# Minibinder interface with UPF0102 protein HKBW3S34_00748

Target, from Candidatus Hakubella thermalkaliphila: MDMALSKGARGELLARQFLAQNGYTIIHTNYRCKIGEIDIIALRGETLSFVEVRSRYSSTVCHPLESVDWIKQWKIKRIAELFLSRNGKYGHLKVRFDIVTILQEGQRRTLQHIPDAFR

Starting binder, 71 residues: DLKELLDRLDEDGLKVIFDLIEKFKSQSKEDRKKFIKKALKILEKNRKKFKNLSDKEFEEFKKKFEKFLSQ

This is the structural model for those sequences.
Amino acid sequence: MDMALSKGARGELLARQFLAQNGYTIIHTNYRCKIGEIDIIALRGETLSFVEVRSRYSSTVCHPLESVDWIKQWKIKRIAELFLSRNGKYGHLKVRFDIVTILQEGQRRTLQHIPDAFR
Amino acid sequence: DLKELLDRLDEDGLKVIFDLIEKFKSQSKEDRKKFIKKALKILEKNRKKFKNLSDKEFEEFKKKFEKFLSQ
């Protein structure tokens, strides 16, 4: 079943499951607008988290963990603003931008949730 | 600066910009200079999607965007 999903879809599924297990309510997956998408929008307590999911596979040539570049961060922030403008019921919440990294090393997966990864 | 001008764009204008940035990133290093000229022409053809910018501000935006891509 999971082997039929793309790498991105598998990573998003794992991230969604992790967040739900850690008390987050998943508001949206793959929230899209004209300028791009946010992988996961999740709520816990008074915090609304906009989550970028990164999947990496360990191999002979492996890029290390890299922060979301300035342009992508700016894009994610702008999409979040559009979401909030269209969904006023979340306007009182604290906004946070998170990264979830999933590293596949052979049969082993390592998931890391980095809350407040950029502002 | 360019960031301030980007903050003023609506979704239509931002789509044009992000599509151009994506295409620029996909170019080889040798082709990027040629693409910058093409990108400025695409901006001009899409002038109506930058309604929040005056004509003066749009010309300023084009210059800043060209400089940004040329880095």

The site combines helices and loops of the target. The helices present hydrophobic V68, W70, I71, W74 and L82 among basic K72, K75, R78 and R86, and the loops add K34, I35, E66 and S67.

All structures and outcomes here are computed predictions, not measurements. Each round compares a variant with the baseline, the best design so far, and its swaps carry forward only where stated. The first baseline is the starting binder, which cannot be placed reliably on the target.

## Helices 1 and 2 of the binder

Round 1. If you make D7S+D12N in this binder, predicted binding stays about the same. The variant does take a defined position, with S7 grazing target W74 and R78 and N12 hydrogen bonding to target K34. These contacts bring no clear advantage, and the baseline stands.

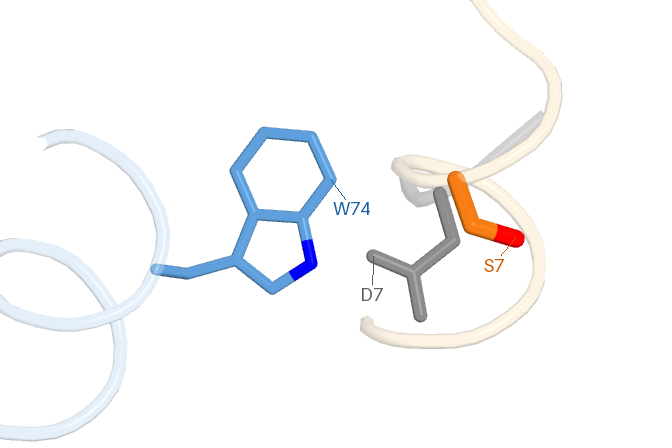
D7S near target W74, with the old binder laid onto the new pose; old side chains are gray, new ones orange and target residues blue. Here and below, any dashes link polar atoms that lie close in one sampled model; some don't hold up in repeat predictions, and the text doesn't count them.

Round 2. The F18W+E22W variant is predicted to bind worse. Tryptophans add considerable bulk to helix 2, but neither design has a reliable placement, so contacts cannot explain the drop.

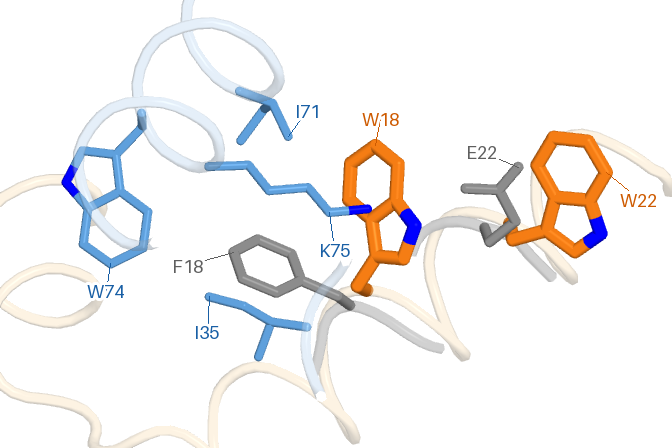
F18W+E22W with target I35, I71, W74 and K75.

Round 3. Against the baseline, E11R+F18L likely loses on predicted binding. The swaps reverse a charge and remove an aromatic ring on helix 2. The binder's position remains uncertain, leaving the cause open.

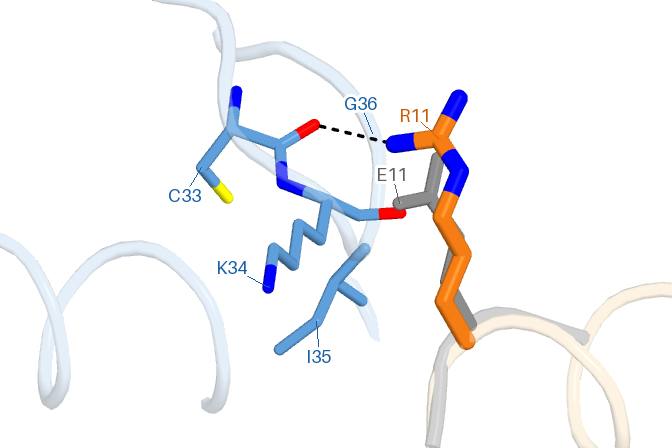
E11R near target K34 and I35, with the old binder laid onto the new pose.

Round 4. Per the model, D12Q+K15I probably leaves recognition of the target about where it is. Neutral side chains replace an acid and a base on helix 2, preserving net charge, and the binder still has no settled position.

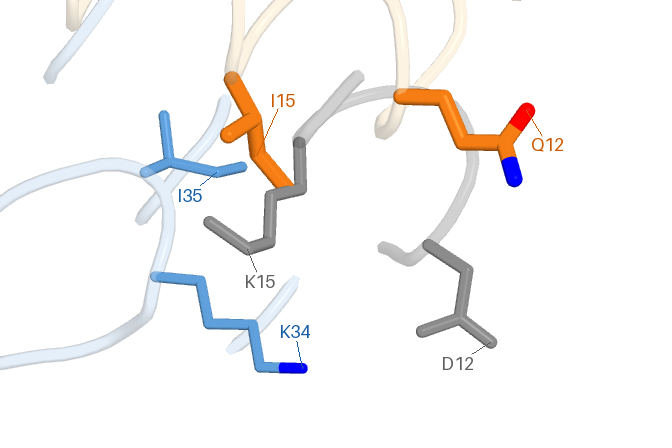
D12Q+K15I beside target K34 and I35.

Round 5. Make I21V+E22D, and predicted binding goes up. Helix 2 now has a defined seat, where V21 brushes target I71 and D22 forms a salt bridge with target K75. The shorter acid may hold its charge at a better distance from that lysine, though neither swap is tested alone. Both enter the baseline.

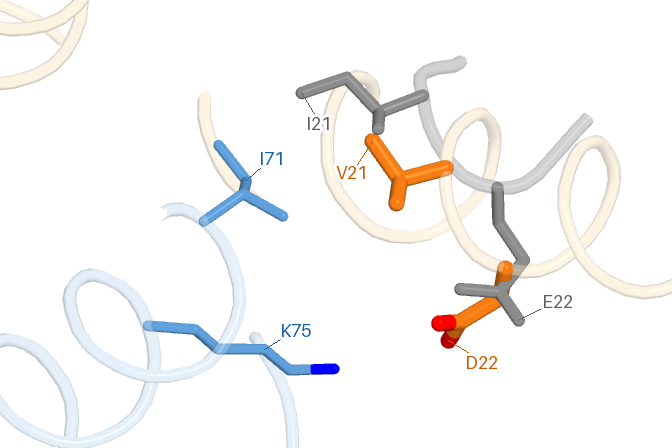
I21V+E22D with target I71 and K75.

## Target K34, W74 and their surroundings

Round 6. With K15E+F68A, the binder is expected to bind worse. E15 lies against target K34, as K15 does in the baseline. On helix 4, F68 rests on target W70 and I71, whereas alanine keeps no lasting contact. Lost hydrophobic packing is the likelier cause.

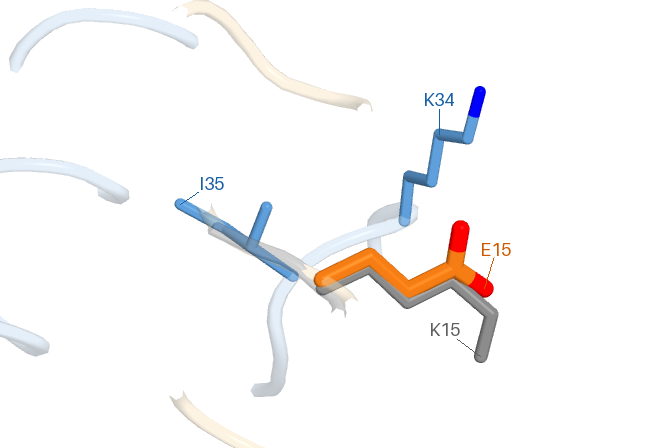
K15E beside target K34 and I35.

Round 7. K15V+F18Y likely loses to the baseline on predicted binding, by a wide margin. Beforehand, K15 meets target K34 and F18 nestles among target I35, W74 and K75; afterward, the binder cannot be placed reliably. Tyrosine's hydroxyl may fit poorly there, or valine may be a poor substitute for the long lysine.

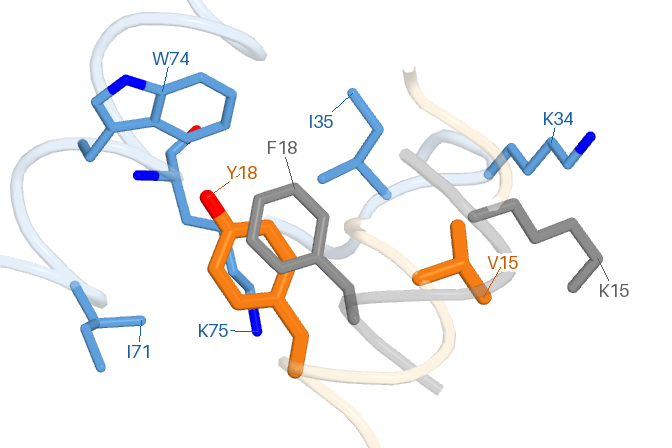
K15V+F18Y with target K34, I35, I71, W74 and K75.

Round 8. Per the model, D7L+E11D probably impairs recognition. On helix 1, L7 still leans on target W74 but gives up D7's hydrogen bond to it and its salt bridge to target R78. The shorter D11 leaves target L82 and R86 for packing against target I35 and a bridge to R78, while binder L14 loses target I35. The new contacts apparently do not repay the losses.

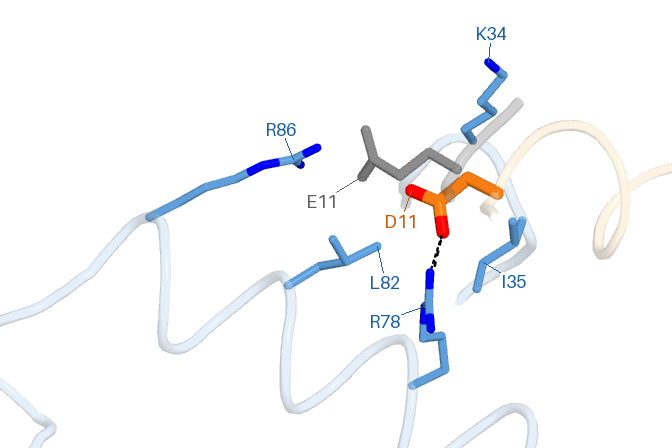
E11D with target K34, I35, R78, L82 and R86.

Round 9. If you make D7K+F68V, predicted binding rises sharply. K7 only skims target W74, without D7's polar contacts. Binder residue 68 moves from target W70 and I71 to target S67 and V68, and binder V21 also gains target V68. Binder E11 trades target L82 and R86 for K34 and I35, and binder L14 loses I35. The smaller valine may let the helices seat better, but the gain belongs to the pair, and both join the baseline.

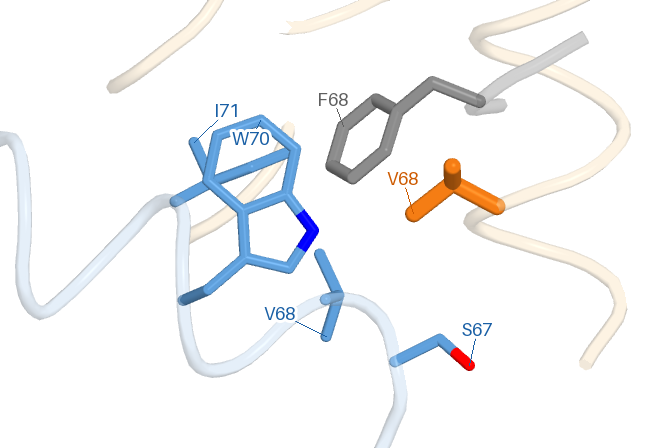
Binder F68V with target S67, V68, W70 and I71.

Round 10. The K7Y+K15R variant is modelled as binding far worse. In the baseline, K7 lightly contacts target W74, and K15 does the same with target K34 and I35. The variant has no dependable pose. Bulkier ends may crowd these spots, but such faint contacts explain little.

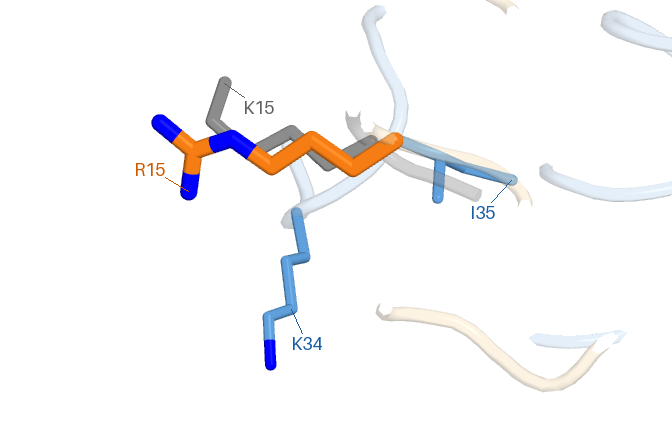
K15R near target K34 and I35.

Round 11. Against the baseline, K3Q+D12E likely loses heavily on computed binding. K3 on helix 1 lies along target W70 and D12 bridges to target K34, but after the swaps the placement becomes uncertain. Glutamine may cover the tryptophan less well, or the longer acid may misalign the bridge.

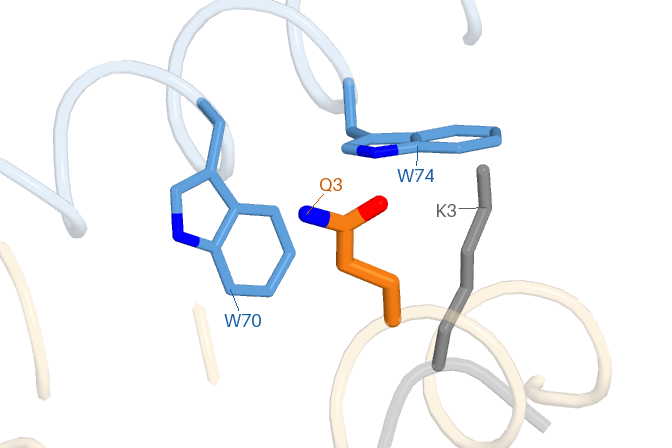
K3Q with target W70 and W74.

Round 12. Per the model, K15E+K25S probably enhances recognition. E15 turns a glancing contact into packing and a salt bridge with target K34, replacing like charges with opposite ones. Farther along helix 2, K25's bridges to target E66 and D69 and its packing against target V68 give way to light serine contacts with target E66, V68 and K72. Binder V68 gains a backbone hydrogen bond to target S67, while binder L69 eases off target V68. Since K15E also appears in the losing round 6, its context seems to matter. Both swaps carry forward.

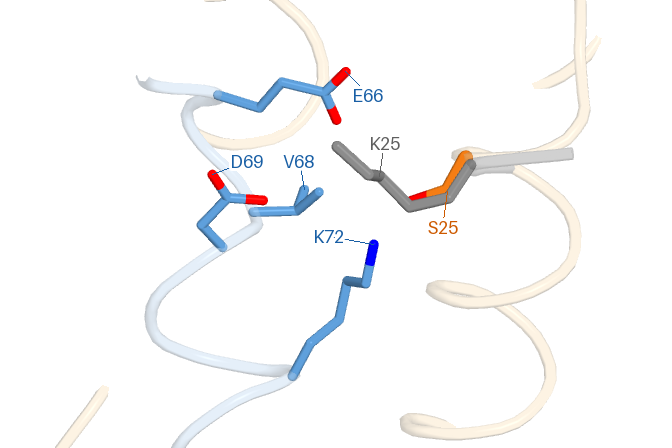
K25S with target E66, V68, D69 and K72.

Round 13. Make E15Q+F18N, and predicted binding falls steeply. Glutamine lacks the charge that pairs E15 with target K34. Small, polar asparagine replaces a ring seated among target I35, I71, W74 and K75. Either loss could explain why no reliable pose remains.

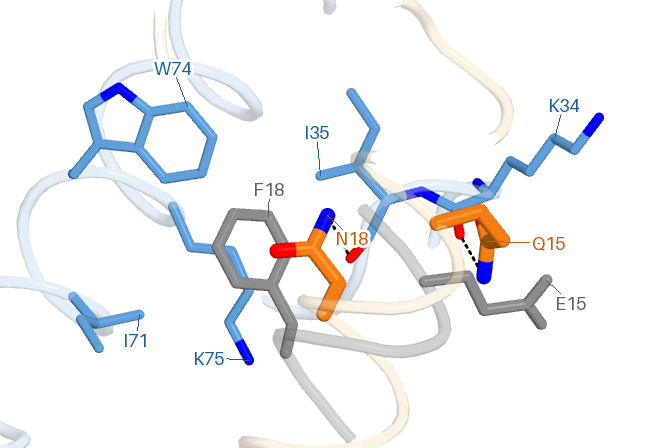
E15Q+F18N with target K34, I35, I71, W74 and K75.

## Target residues 65 to 71 and the R78 side

Round 14. For V68T+L69K, the prediction is much weaker binding. Binder V68 sits against target S67 and V68, but threonine, similar in shape and more polar, holds no stable contact. Binder residue 69 shifts its light touch from those residues to target I71. Binder V21 loses target V68 and K72, and E11 loses target K34, although L14 gains target R78. Added polarity on helix 4 seems to disturb packing well beyond it.

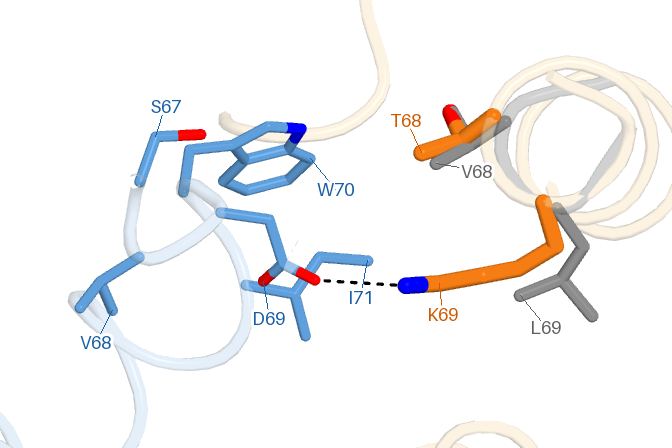
Binder V68T+L69K with target S67, V68, D69, W70 and I71.

Round 15. E11R+L14G likely trails the baseline badly on predicted binding. E11 contacts target K34 and I35, and L14 rests on target W74, whereas the variant has no clear position. Arginine may be repelled by this basic patch, and glycine both removes a side chain and tends to destabilize helices.

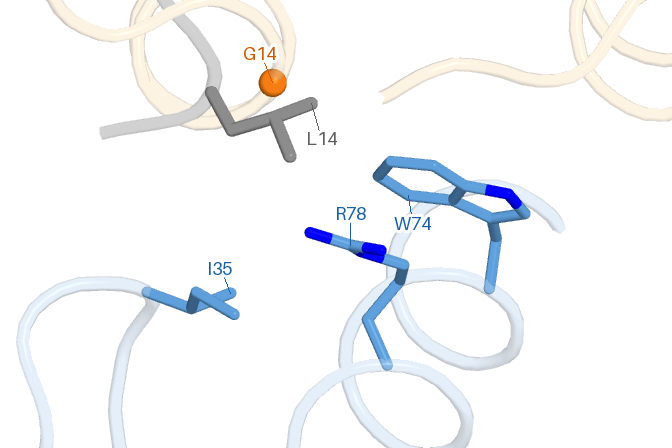
L14G with target I35, W74 and R78.

Round 16. Per the model, F65E+L69R probably impairs recognition severely. F65 only grazes target I71, and L69 target S67 and V68, yet charging both leaves the placement unresolved. These helix 4 residues may support the binder's own fold, which interface contacts would not reveal.

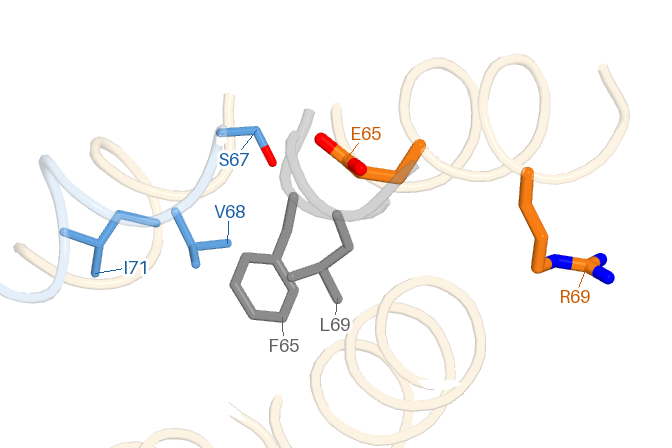
F65E+L69R near target S67, V68 and I71, with the variant laid onto the earlier design's pose.

Round 17. If you make R32Y+F65E, predicted binding drops a long way. On helix 3, R32's salt bridge with target E66 is replaced by tyrosine packing against target L65, and binder E65 loses the light contact with target I71. The binder shifts: E11 leaves target K34 and I35 to bridge with target R78, and V21 loses target V68. F65E is shared with round 16, making it a suspect, though the lost bridge may also matter.

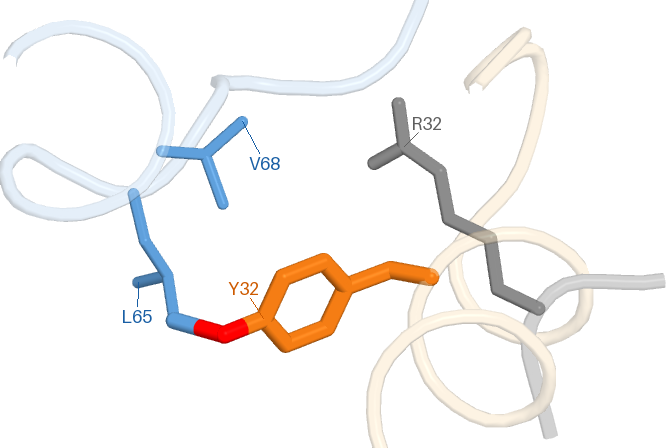
R32Y near target L65 and V68, with the old binder laid onto the new pose.

Round 18. The L14E+V21I variant is predicted to bind better. Residue 14 leaves target W74 to lie along target R78 and form a salt bridge with it. I21 meets the same target residues as valine: V68, I71 and K72. Binder K7 settles onto target W74 and E11 gains target L82, while E15 loses its bridge to target K34. The new charge pair, fuller packing by isoleucine, or both may account for the gain. Both swaps are kept.

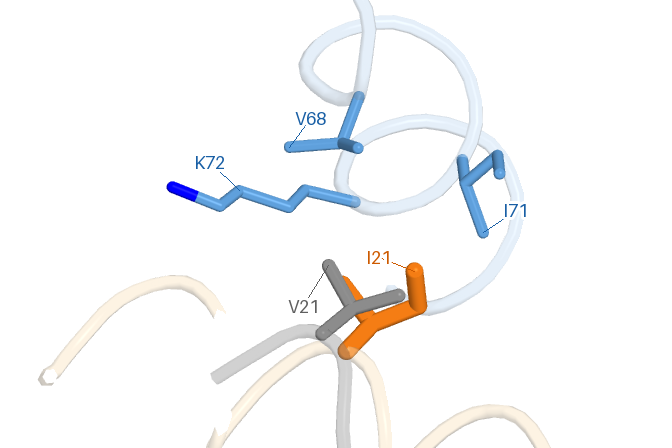
V21I with target V68, I71 and K72.

## The whole interface

The round 18 design is the best overall, with a confidently modelled interface and far better predicted binding than the start. It carries D7K+L14E+K15E+E22D+K25S+F68V, with position 21 back at isoleucine.

Final binder: DLKELLKRLDEDGEEVIFDLIDKFSSQSKEDRKKFIKKALKILEKNRKKFKNLSDKEFEEFKKKFEKVLSQ

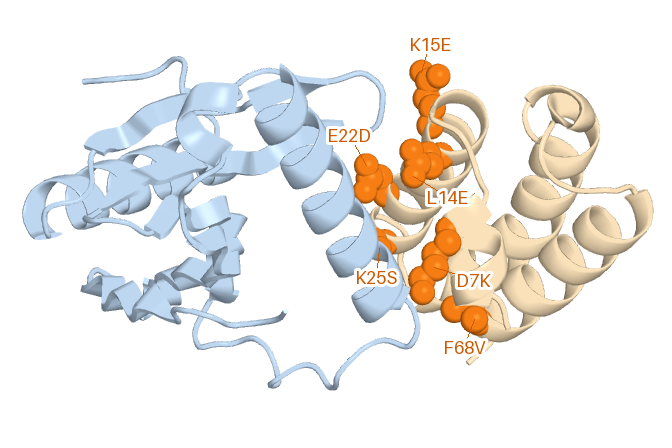
The final complex, with the target pale blue, the binder pale orange and side chains that differ from the start as orange spheres.

Because swaps come in pairs, preferences at single positions are inferences. The predictions favor a hydrophobic center on helix 2: F18 among target I35, I71, W74 and K75, with isoleucine or valine at 21 and F24 against target V68. On the flanks, binder L2, K3 and L6 cover target W70, K7 lies on target W74, and a compact valine at binder position 68 meets target S67 and V68.

Around that center, they favor complementary charge: binder D12 and E15 by target K34, E14 by target R78, D22 by target K75, and R32 by target E66. A small serine at 25 hydrogen bonds to target K72.

They disfavor every tested pair that replaces F18, puts arginine at binder position 11, or adds polar or charged side chains at binder positions 65, 68 or 69. Alanine at binder position 68 appears too small, so the predictions favor keeping this part of helix 4 hydrophobic and large enough to reach the target.